Side-chain substitutions in a nanobody against a DUF5655 protein

The target is a DUF5655 domain-containing protein from Eubacteriales. Its site consists of strands and loops rich in basic and hydroxyl side chains, beside a small hydrophobic patch and an acidic helix residue.

Target sequence: MTDDELLFFDSMPQMLPIYEAFCQGLADRGLAFTAKVSRTQISLRNRYVFAAVSLPWRKVKGWPEEYLLVSLGLSYHKESPRVAVATEPYPNRWTHHILLTTSKEVDAELLDWTEEAYRFALIK

Starting nanobody sequence: EVKLVESGGGLVQPGGSLRLSCAASGGDFSEIEMGWYRQTPGKQRDLVADITELDTAMYGDSVKGRFTISRDNTKNTVYLQMNSLKPEDTAVYYCARDGSYNRGGRLEFTLYWGQGTQVTVSS

A model of the two together, with the target as the first chain:
């Protein structure tokens, strides 16, 4: 965990354990990546960005007040009740947004989806 | 060296529409968070819209529902579609890119700016 990653969570430190669990889950699967902290997100990349996390920036109707948003890049539209929003910025490139409110939600399913995004980023 | 060039500003009547474009060159656009800001004389630059490489879009409260940010990574271009324009939307609009870095245990956020494009909404 870099100093930049810790500083990113200063405004909502209760979300840090969720981020730590997410990163540990990827590491446990042997998925090497680098993290880049920006103003609005932490992006995770191998050859390309495969995932990002962000904190609440503004109120969204129907969303909780506190969450960690996980964004995953896939080549297709994954349909699941866990996907709060999905967009297709250009053909065959889909971004999926998943809301996490507890570390327990960093489960095998989320990590499977993230590994899928990881593998897609390696070949895209 | 990365350059940001805005275009598409102009004079429009209230209720009208404009589309702003920001062409980025000299870098890997796909790794960079991009945004639109606006400034009226005597005021700070205000966030209008922000978009990540993974298409997470965020909007200022005053433009939500009227403006849409998008990007085309094949053209290294970010867009701002502005609909239902109001006189209070009159401002210089700037494209920006994120240039965050750590300075002495503080996370500093520096935005790199284009030259700006004037949008005037007047009857």
């Amino acid at each position: 965990m870099t100093d930049d990653e810790l500083l990113f969570f200063d405004s909502m430190p209760q979300m840090l354990p969720i981020y730590e669990a997410f990163c540990q889950g990827l590491a446990d699967r042997g998925l090497a990546f680098t993290a880049k902290v920006s103003r609005t997100q932490i992006s995770l990349r191998n050859r390309y960005v495969f995932a990002a996390v962000s904190l609440p920036w503004r109120k969204v109707k129907g969303w909780p007040e506190e969450y960690l948003l996980v964004s995953l890049g896939l080549s297709y539209h994954k349909e699941s009740p866990r996907v709060a929003v999905a967009t297709e910025p250009y053909p065959n490139r889909w971004t999926h947004h998943i809301l996490l409110t507890t570390s327990k939600e960093v489960d095998a399913e989320l990590l499977d989806w993230t590994e899928e995004a990881y593998r897609f980023a390696l070949i895209k | 060296e990365v350059k940001l060039v805005e275009s598409g500003g102009g004079l429009v009547q209230p209720g009208g529409s404009l589309r702003l474009s920001c062409a980025a060159s000299g870098g890997d656009f796909s790794e960079i968070e991009m945004g639109w800001y606006r400034q009226t004389p005597g005021k700070q630059r205000d966030l209008v819209a922000d978009i990540t490489e993974l298409d997470t879009a965020m909007y200022g409260d005053s433009v939500k529902g009227r403006f849409t940010i998008s990007r085309d990574n094949t053209k290294n271009t970010v867009y701002l579609q502005m609909n239902s324009l109001k006189p209070e939307d009159t401002a210089v609009y700037y494209c920006a890119r994120d240039g965050s870095y750590n300075r002495g245990g503080r996370l500093e956020f520096t935005l790199y700016w284009g030259q700006g494009t004037q949008v005037t909404v007047s009857s």

Every structure and binding effect here comes from computational prediction, and none is measured. Residues are numbered sequentially along each chain, not by an antibody scheme. Each variant alters the binder's recognition loops (CDR1 to CDR3) and is built on, and compared with, the best design so far, called the incumbent.

The first variant makes M58R in CDR2, where methionine rests against target Thr40 and Trp57. It is predicted to boost binding greatly and becomes the incumbent. Arginine keeps those contacts despite lying near target Arg39, while binder Glu33 and Glu53 gain hydrogen bonds to target Gln41. The benefit may therefore come partly through its neighbors.

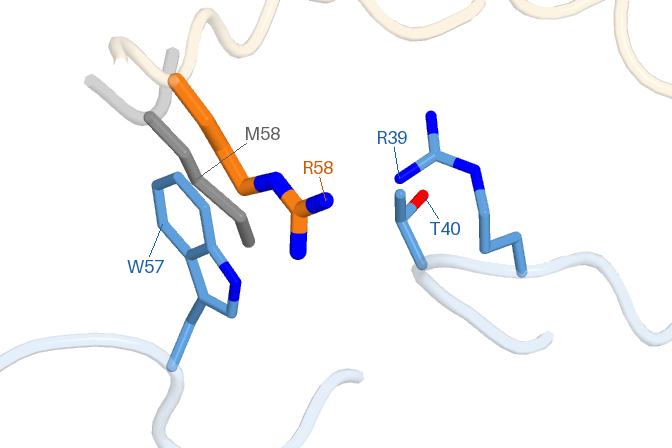
M58R beside target Arg39, Thr40 and Trp57, with the old side chain gray, the new one orange and target residues blue. Dashes in these pictures mark polar contacts in a single prediction; a bond that most other predictions lack is treated as absent in the text.

Next come E31F, E33D, R58M and Y101R. In CDR1, Glu31 forms a salt bridge with target Arg45, and Glu33 hydrogen-bonds to target Ser38, Thr40 and Gln41. Binder position 58 reverts, and Tyr101 in CDR3 has no regular partner. The variant underperforms badly in silico. No reliable binding pose emerges, so contacts cannot single out a cause.

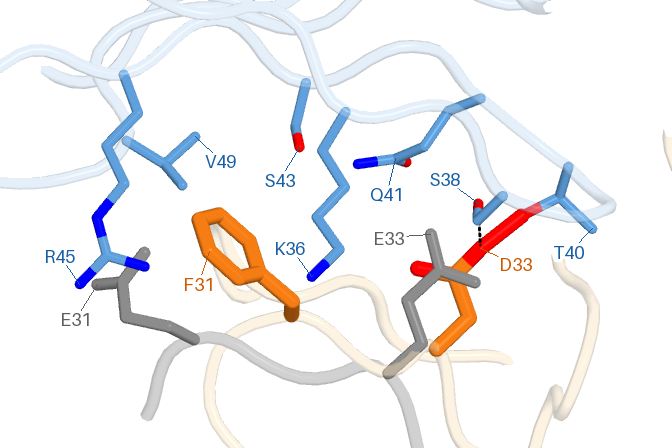
E33D and E31F near target Ser38, Thr40, Gln41 and Arg45.

D98E and N102R alter CDR3, where Asp98 hydrogen-bonds to the backbone of target Arg39, and Asn102 to target Asp4. The pair is predicted to stabilize the complex and is carried forward. Glu98 keeps the backbone bond and adds packing and a salt bridge to target Arg39, while Arg102 pairs with target Asp4. Longer side chains reaching opposite charges plausibly explain the gain, though either substitution could dominate.

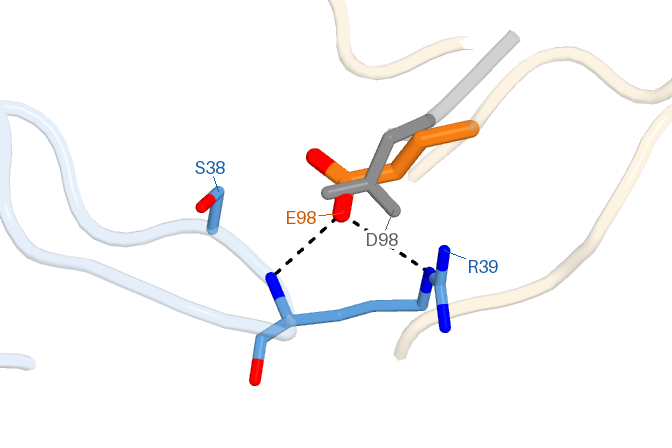
D98E beside target Ser38 and Arg39.

E33H replaces a glutamate that now also pairs with target Arg39, and L107K replaces a CDR3 leucine lying against target Asp4 and Val37. Together they are predicted to diminish binding. His33 hydrogen-bonds to target Arg39 and Lys107 to the backbone of target Val37, apparently too little to replace the glutamate's network.

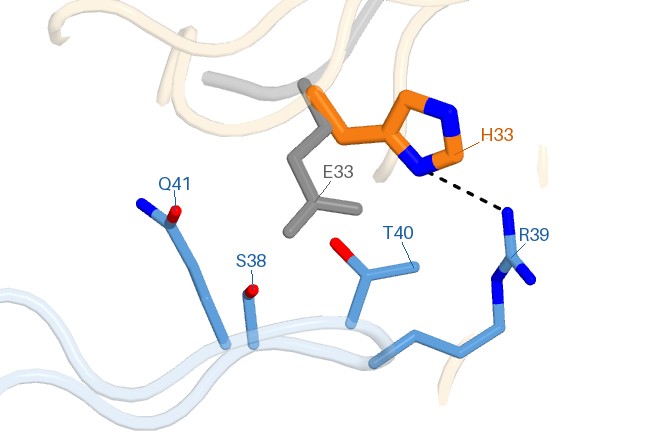
E33H among target Ser38, Arg39, Thr40 and Gln41.

Y59L changes a CDR2 tyrosine that grazes target Trp57, while E98W changes an acidic partner of target Arg39. This variant is predicted to be very harmful. Leu59 stays peripheral, and Trp98 leans on the arginine without a salt bridge or backbone bond, which is probably the greater loss.

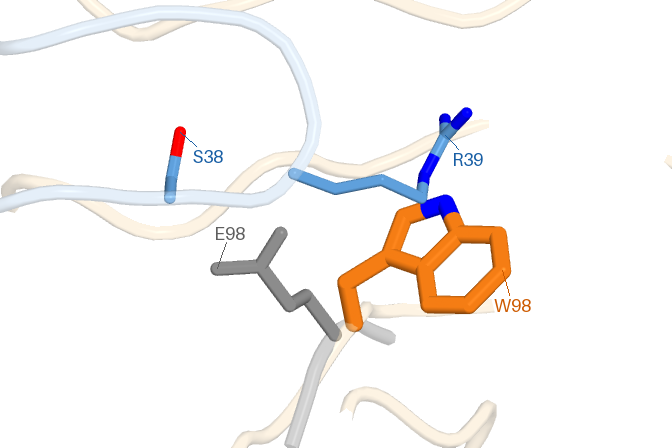
E98W beside target Ser38 and Arg39.

E33S and D50Q, the latter in CDR2, each replace an acid paired with target Arg39. The result underperforms in silico. Ser33 and Gln50 only brush the target, suggesting that polarity alone is insufficient around this basic loop.

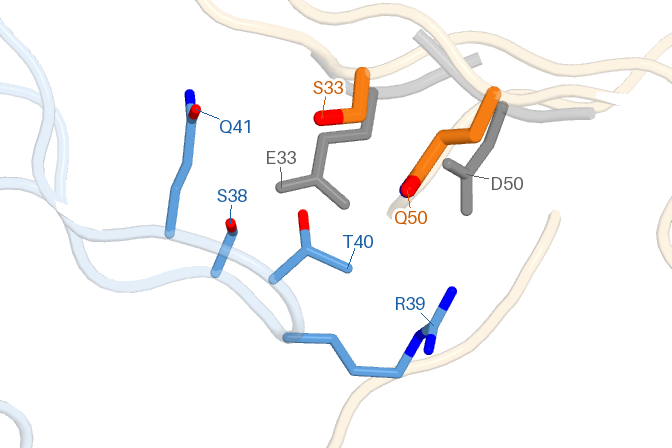
E33S and D50Q around target Ser38, Arg39, Thr40 and Gln41.

Another variant combines E31L, I32L, E33R and L54I. The binder glutamates pair with target Arg45 and Arg39, Ile32 skims target Lys36, and Leu54 in CDR2 nestles against target Val49, Ala51 and Ser71. Predicted binding diminishes sharply. Ile54 retains similar packing, but Leu31 has no salt bridge, and Arg33 sits near target Arg39, which also loses its pairing with binder Asp50. Charge mismatch is a likely contributor.

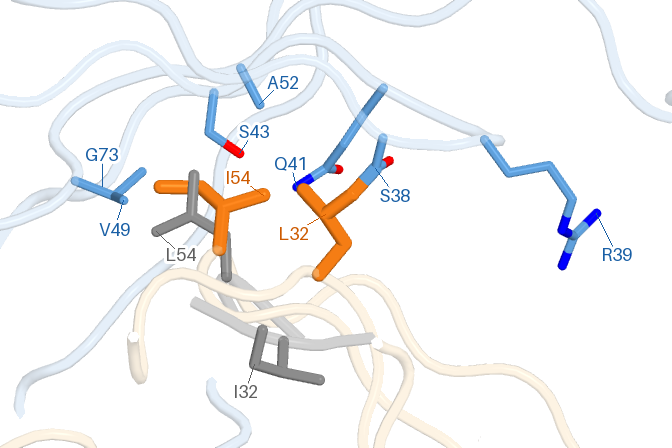
L54I and I32L with target Ser38, Val49 and Ala52.

D50Q, T52S, E98Q and F109Y alter acids paired with target Arg39, a CDR2 threonine against target Gln41, and a CDR3 phenylalanine covering target Val37 to Arg39. The set is predicted to destabilize the complex. Tyr109 adds a hydrogen bond to the backbone of target Ser38, but Ser52 makes little contact, and the lost salt bridges probably outweigh the addition.

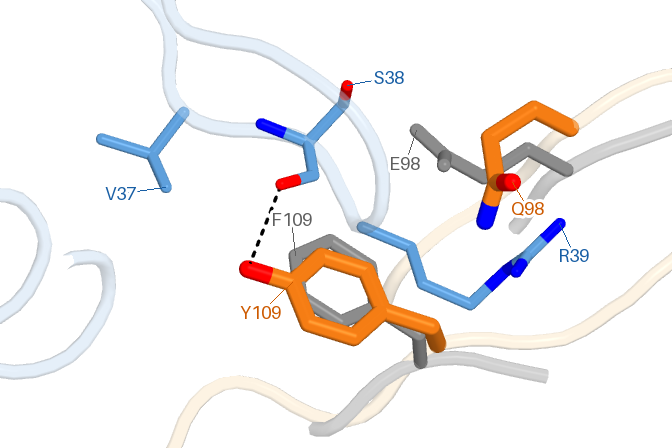
F109Y and E98Q beside target Val37, Ser38 and Arg39.

With E31D, R102F, R106I and F109P, the affected contacts are salt bridges to target Arg45 and Asp4, a faint CDR3 touch on target Leu7, and the ring over target Val37 to Arg39. The variant heavily underperforms in silico and has no dependable pose. Proline might distort CDR3, but there are no contacts to check this against.

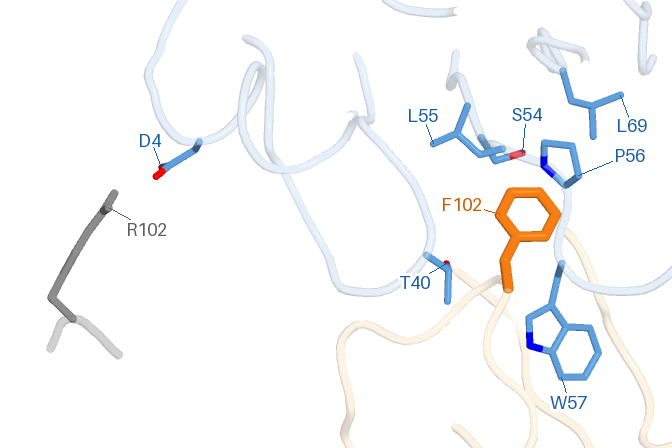
R102F, laid onto the earlier design's pose, with target Asp4, Pro56 and Trp57.

E33D shortens the acid bonded to target Ser38, Arg39 and Thr40, and E108Q changes a CDR3 residue with no lasting contact. The pair is predicted to be harmless but no improvement, so the incumbent stays. Asp33 loses the salt bridge yet still hydrogen-bonds to target Ser38 and Thr40, which may suffice here.

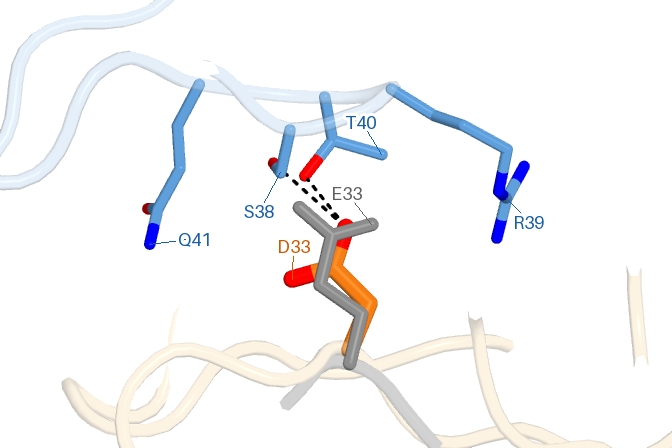
E33D among target Ser38, Arg39, Thr40 and Gln41.

E31Y changes the partner of target Arg45, alongside E53Q, T56A and R58S in CDR2. There, Glu53 touches target Gln41 and Val49, Thr56 meets target His97, and binder Arg58 meets target Thr40 and Trp57. The combination is predicted to destabilize the complex severely. Tyr31 still packs against the target, but Gln53 loses its hydrogen bond, Ala56 hardly reaches, and Ser58 disengages. These losses probably add up.

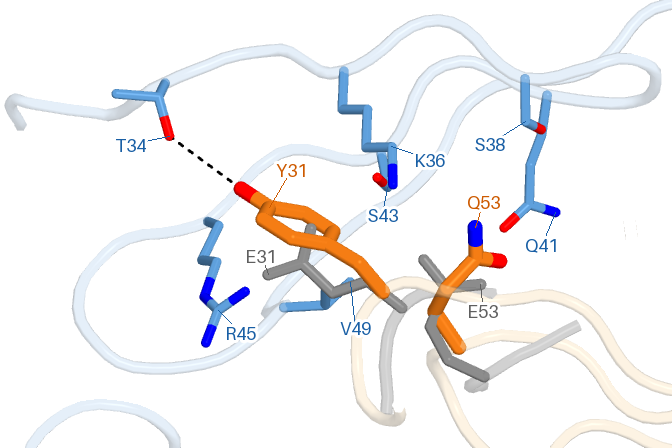
E31Y and E53Q near target Thr34, Lys36, Gln41, Arg45 and Val49.

L54H and F109Q replace the leucine on the patch around target Val49 and the ring over target Val37 to Arg39. They are predicted to be highly harmful. No trustworthy pose results, although the switch to polar side chains suggests that at least one position needs hydrophobic packing.

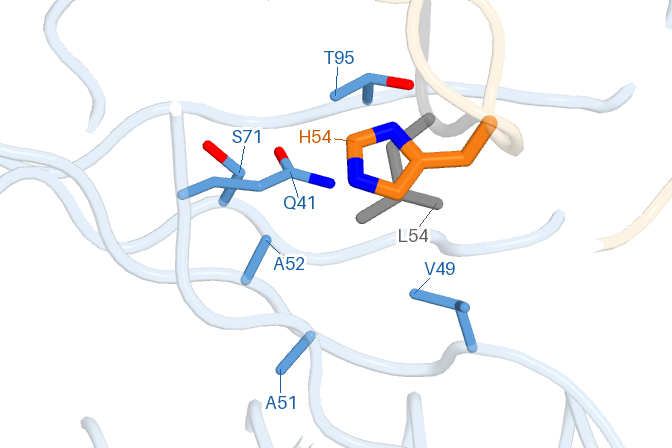
L54H beside target Val49, Ala51, Ser71 and Thr95.

E31H, R58Y, E98Y and R102K change the salt-bridge partners of target Arg45, Arg39 and Asp4, plus the arginine lying on target Trp57. This variant falls far below the incumbent in silico. Its placement is too uncertain to interpret, though removing acids from a basic site could contribute.

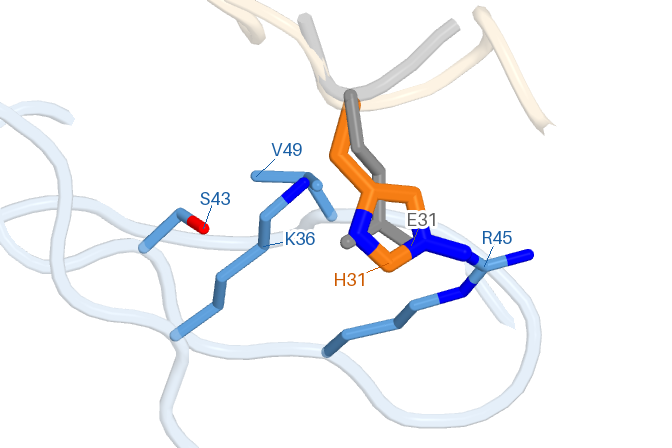
E31H near target Lys36, Ser43, Arg45 and Val49.

S30R replaces a CDR1 serine that has no consistent target contact. Predicted binding is essentially unchanged, and the incumbent remains. Arg30 lies against target Tyr48 but also approaches target Arg45, so packing and repulsion may cancel.

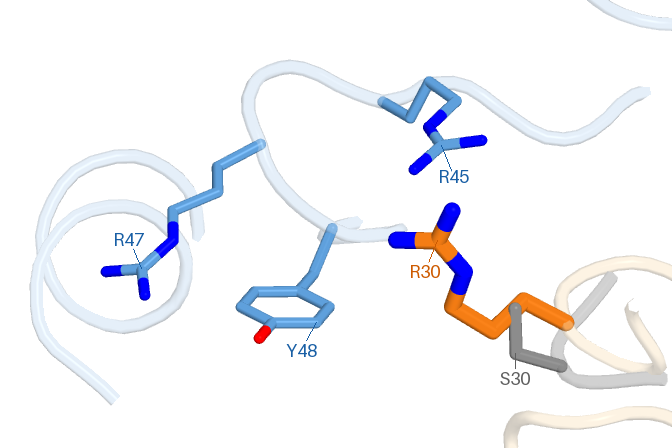
S30R near target Arg45, Arg47 and Tyr48.

R102S and F109W alter the partner of target Asp4 and the ring over target Val37 to Arg39. They are predicted to diminish binding. Trp109 covers the same residues, while Ser102 lets go and binder Tyr101 takes up target Asp4. Binder Glu33 also loses its salt bridge, so either missing charge pairs or the bulkier ring could be responsible.

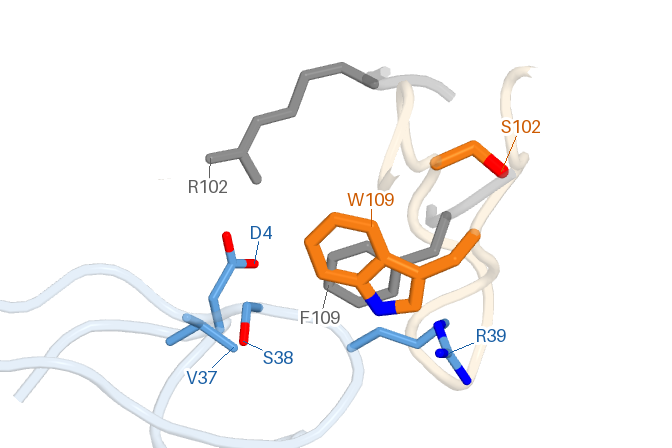
F109W and R102S with target Asp4, Val37, Ser38 and Arg39.

E33R, D55N, T56I and R58K change an acid paired with target Arg39 and CDR2 residues resting on target Pro89, His97 and Trp57, respectively. A large destabilization is predicted. Those CDR2 contacts survive, although Lys58 no longer packs against target Thr40. Arg33 again faces target Arg39, making repulsion the leading suspect.

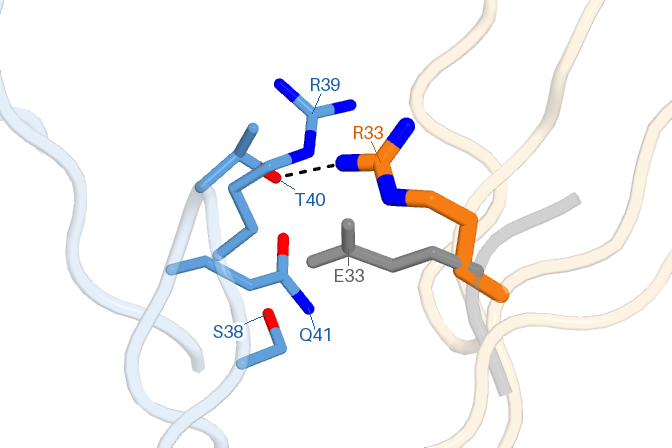
E33R among target Ser38, Arg39, Thr40 and Gln41.

D28I, I32Y, D55A and R102Y span all three loops. Binder Asp28 has no stable contact, Ile32 grazes target Lys36, Asp55 rests on target Pro89, and Arg102 pairs with target Asp4. The variant outperforms in silico and becomes the incumbent. Ile28 and Tyr32 remain peripheral, Ala55 keeps the proline contact, and Tyr102 both packs against and hydrogen-bonds to target Asp4. Binder Glu53 and Glu98 gain salt bridges to target Arg45 and Lys36. This rearrangement may help, but no single substitution can be credited.

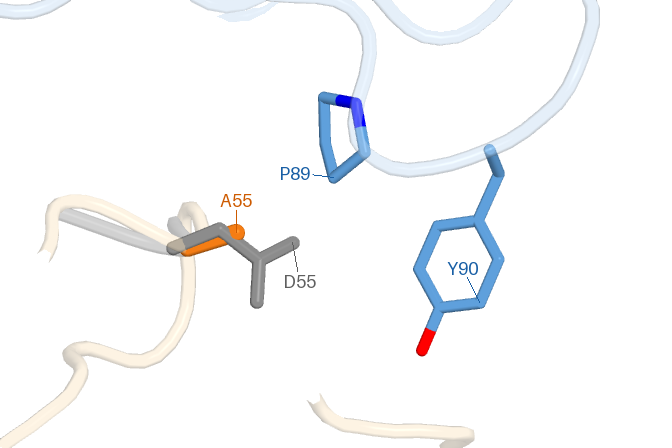
D55A beside target Pro89 and Tyr90.

E33D, A55G, Y102R and E108L change the glutamate bonded to target Ser38, Thr40 and Gln41, the alanine on target Pro89, the tyrosine on target Asp4, and an unengaged glutamate. They are predicted to be harmful. Arg102 restores its salt bridge, but Asp33 bonds only to target Thr40 and Gly55 scarcely meets the proline. Reduced reach is a plausible cause, although aspartate was tolerated earlier.

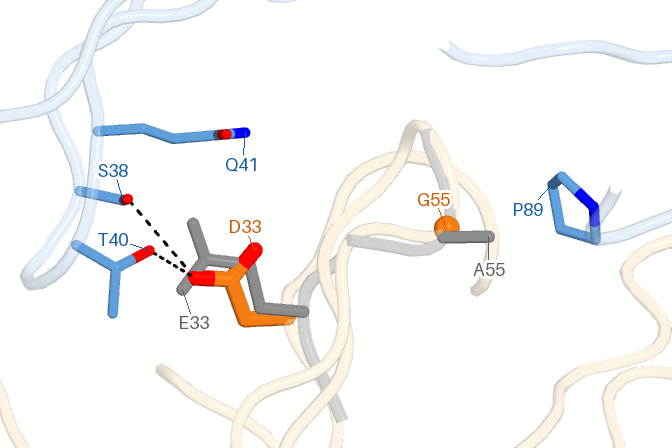
E33D and A55G with target Ser38, Thr40, Gln41 and Pro89.

The best design overall carries D28I, I32Y, D55A, M58R, D98E and N102Y relative to the start. It far outperforms the start in silico, and its interface is predicted with confidence.

Final sequence: EVKLVESGGGLVQPGGSLRLSCAASGGIFSEYEMGWYRQTPGKQRDLVADITELATARYGDSVKGRFTISRDNTKNTVYLQMNSLKPEDTAVYYCAREGSYYRGGRLEFTLYWGQGTQVTVSS

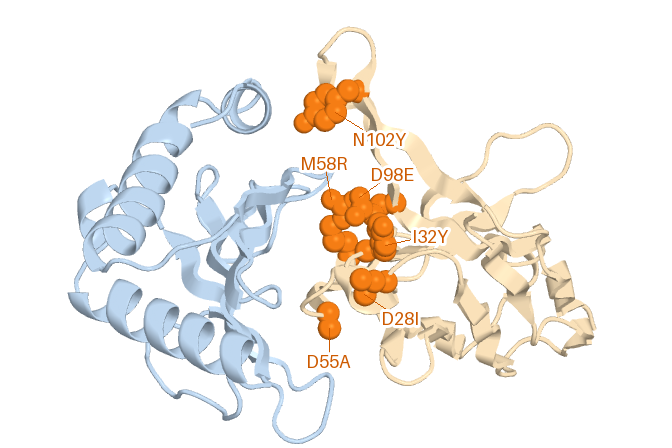
The final complex, with the target pale blue, the binder pale orange and side chains that differ from the start as orange spheres.

The predictions favor a binder that meets the target's Lys36 to Arg45 stretch with acids. Binder Glu33 hydrogen-bonds to target Ser38, Thr40 and Gln41, while binder Asp50, Glu53 and Glu98 pair with target Arg39, Arg45 and Lys36, respectively. Every improved design also keeps binder Glu31.

Around these acids, the predictions favor close packing: Leu54 on the patch around target Val49, Phe109 over target Val37 to Arg39, and alanine at 55 as a sufficient partner for target Pro89. Binder position 102 suits tyrosine or arginine engaging target Asp4. Arginine at binder position 58, lying along target Thr40 and Trp57, is the only gain isolated by a single substitution.

The warnings come from combined substitutions and are less certain individually. The predictions disfavor positive charge at binder position 33, neutral replacements for the acids at 31, 50 and 98, and giving up hydrophobic side chains at 54 and 109.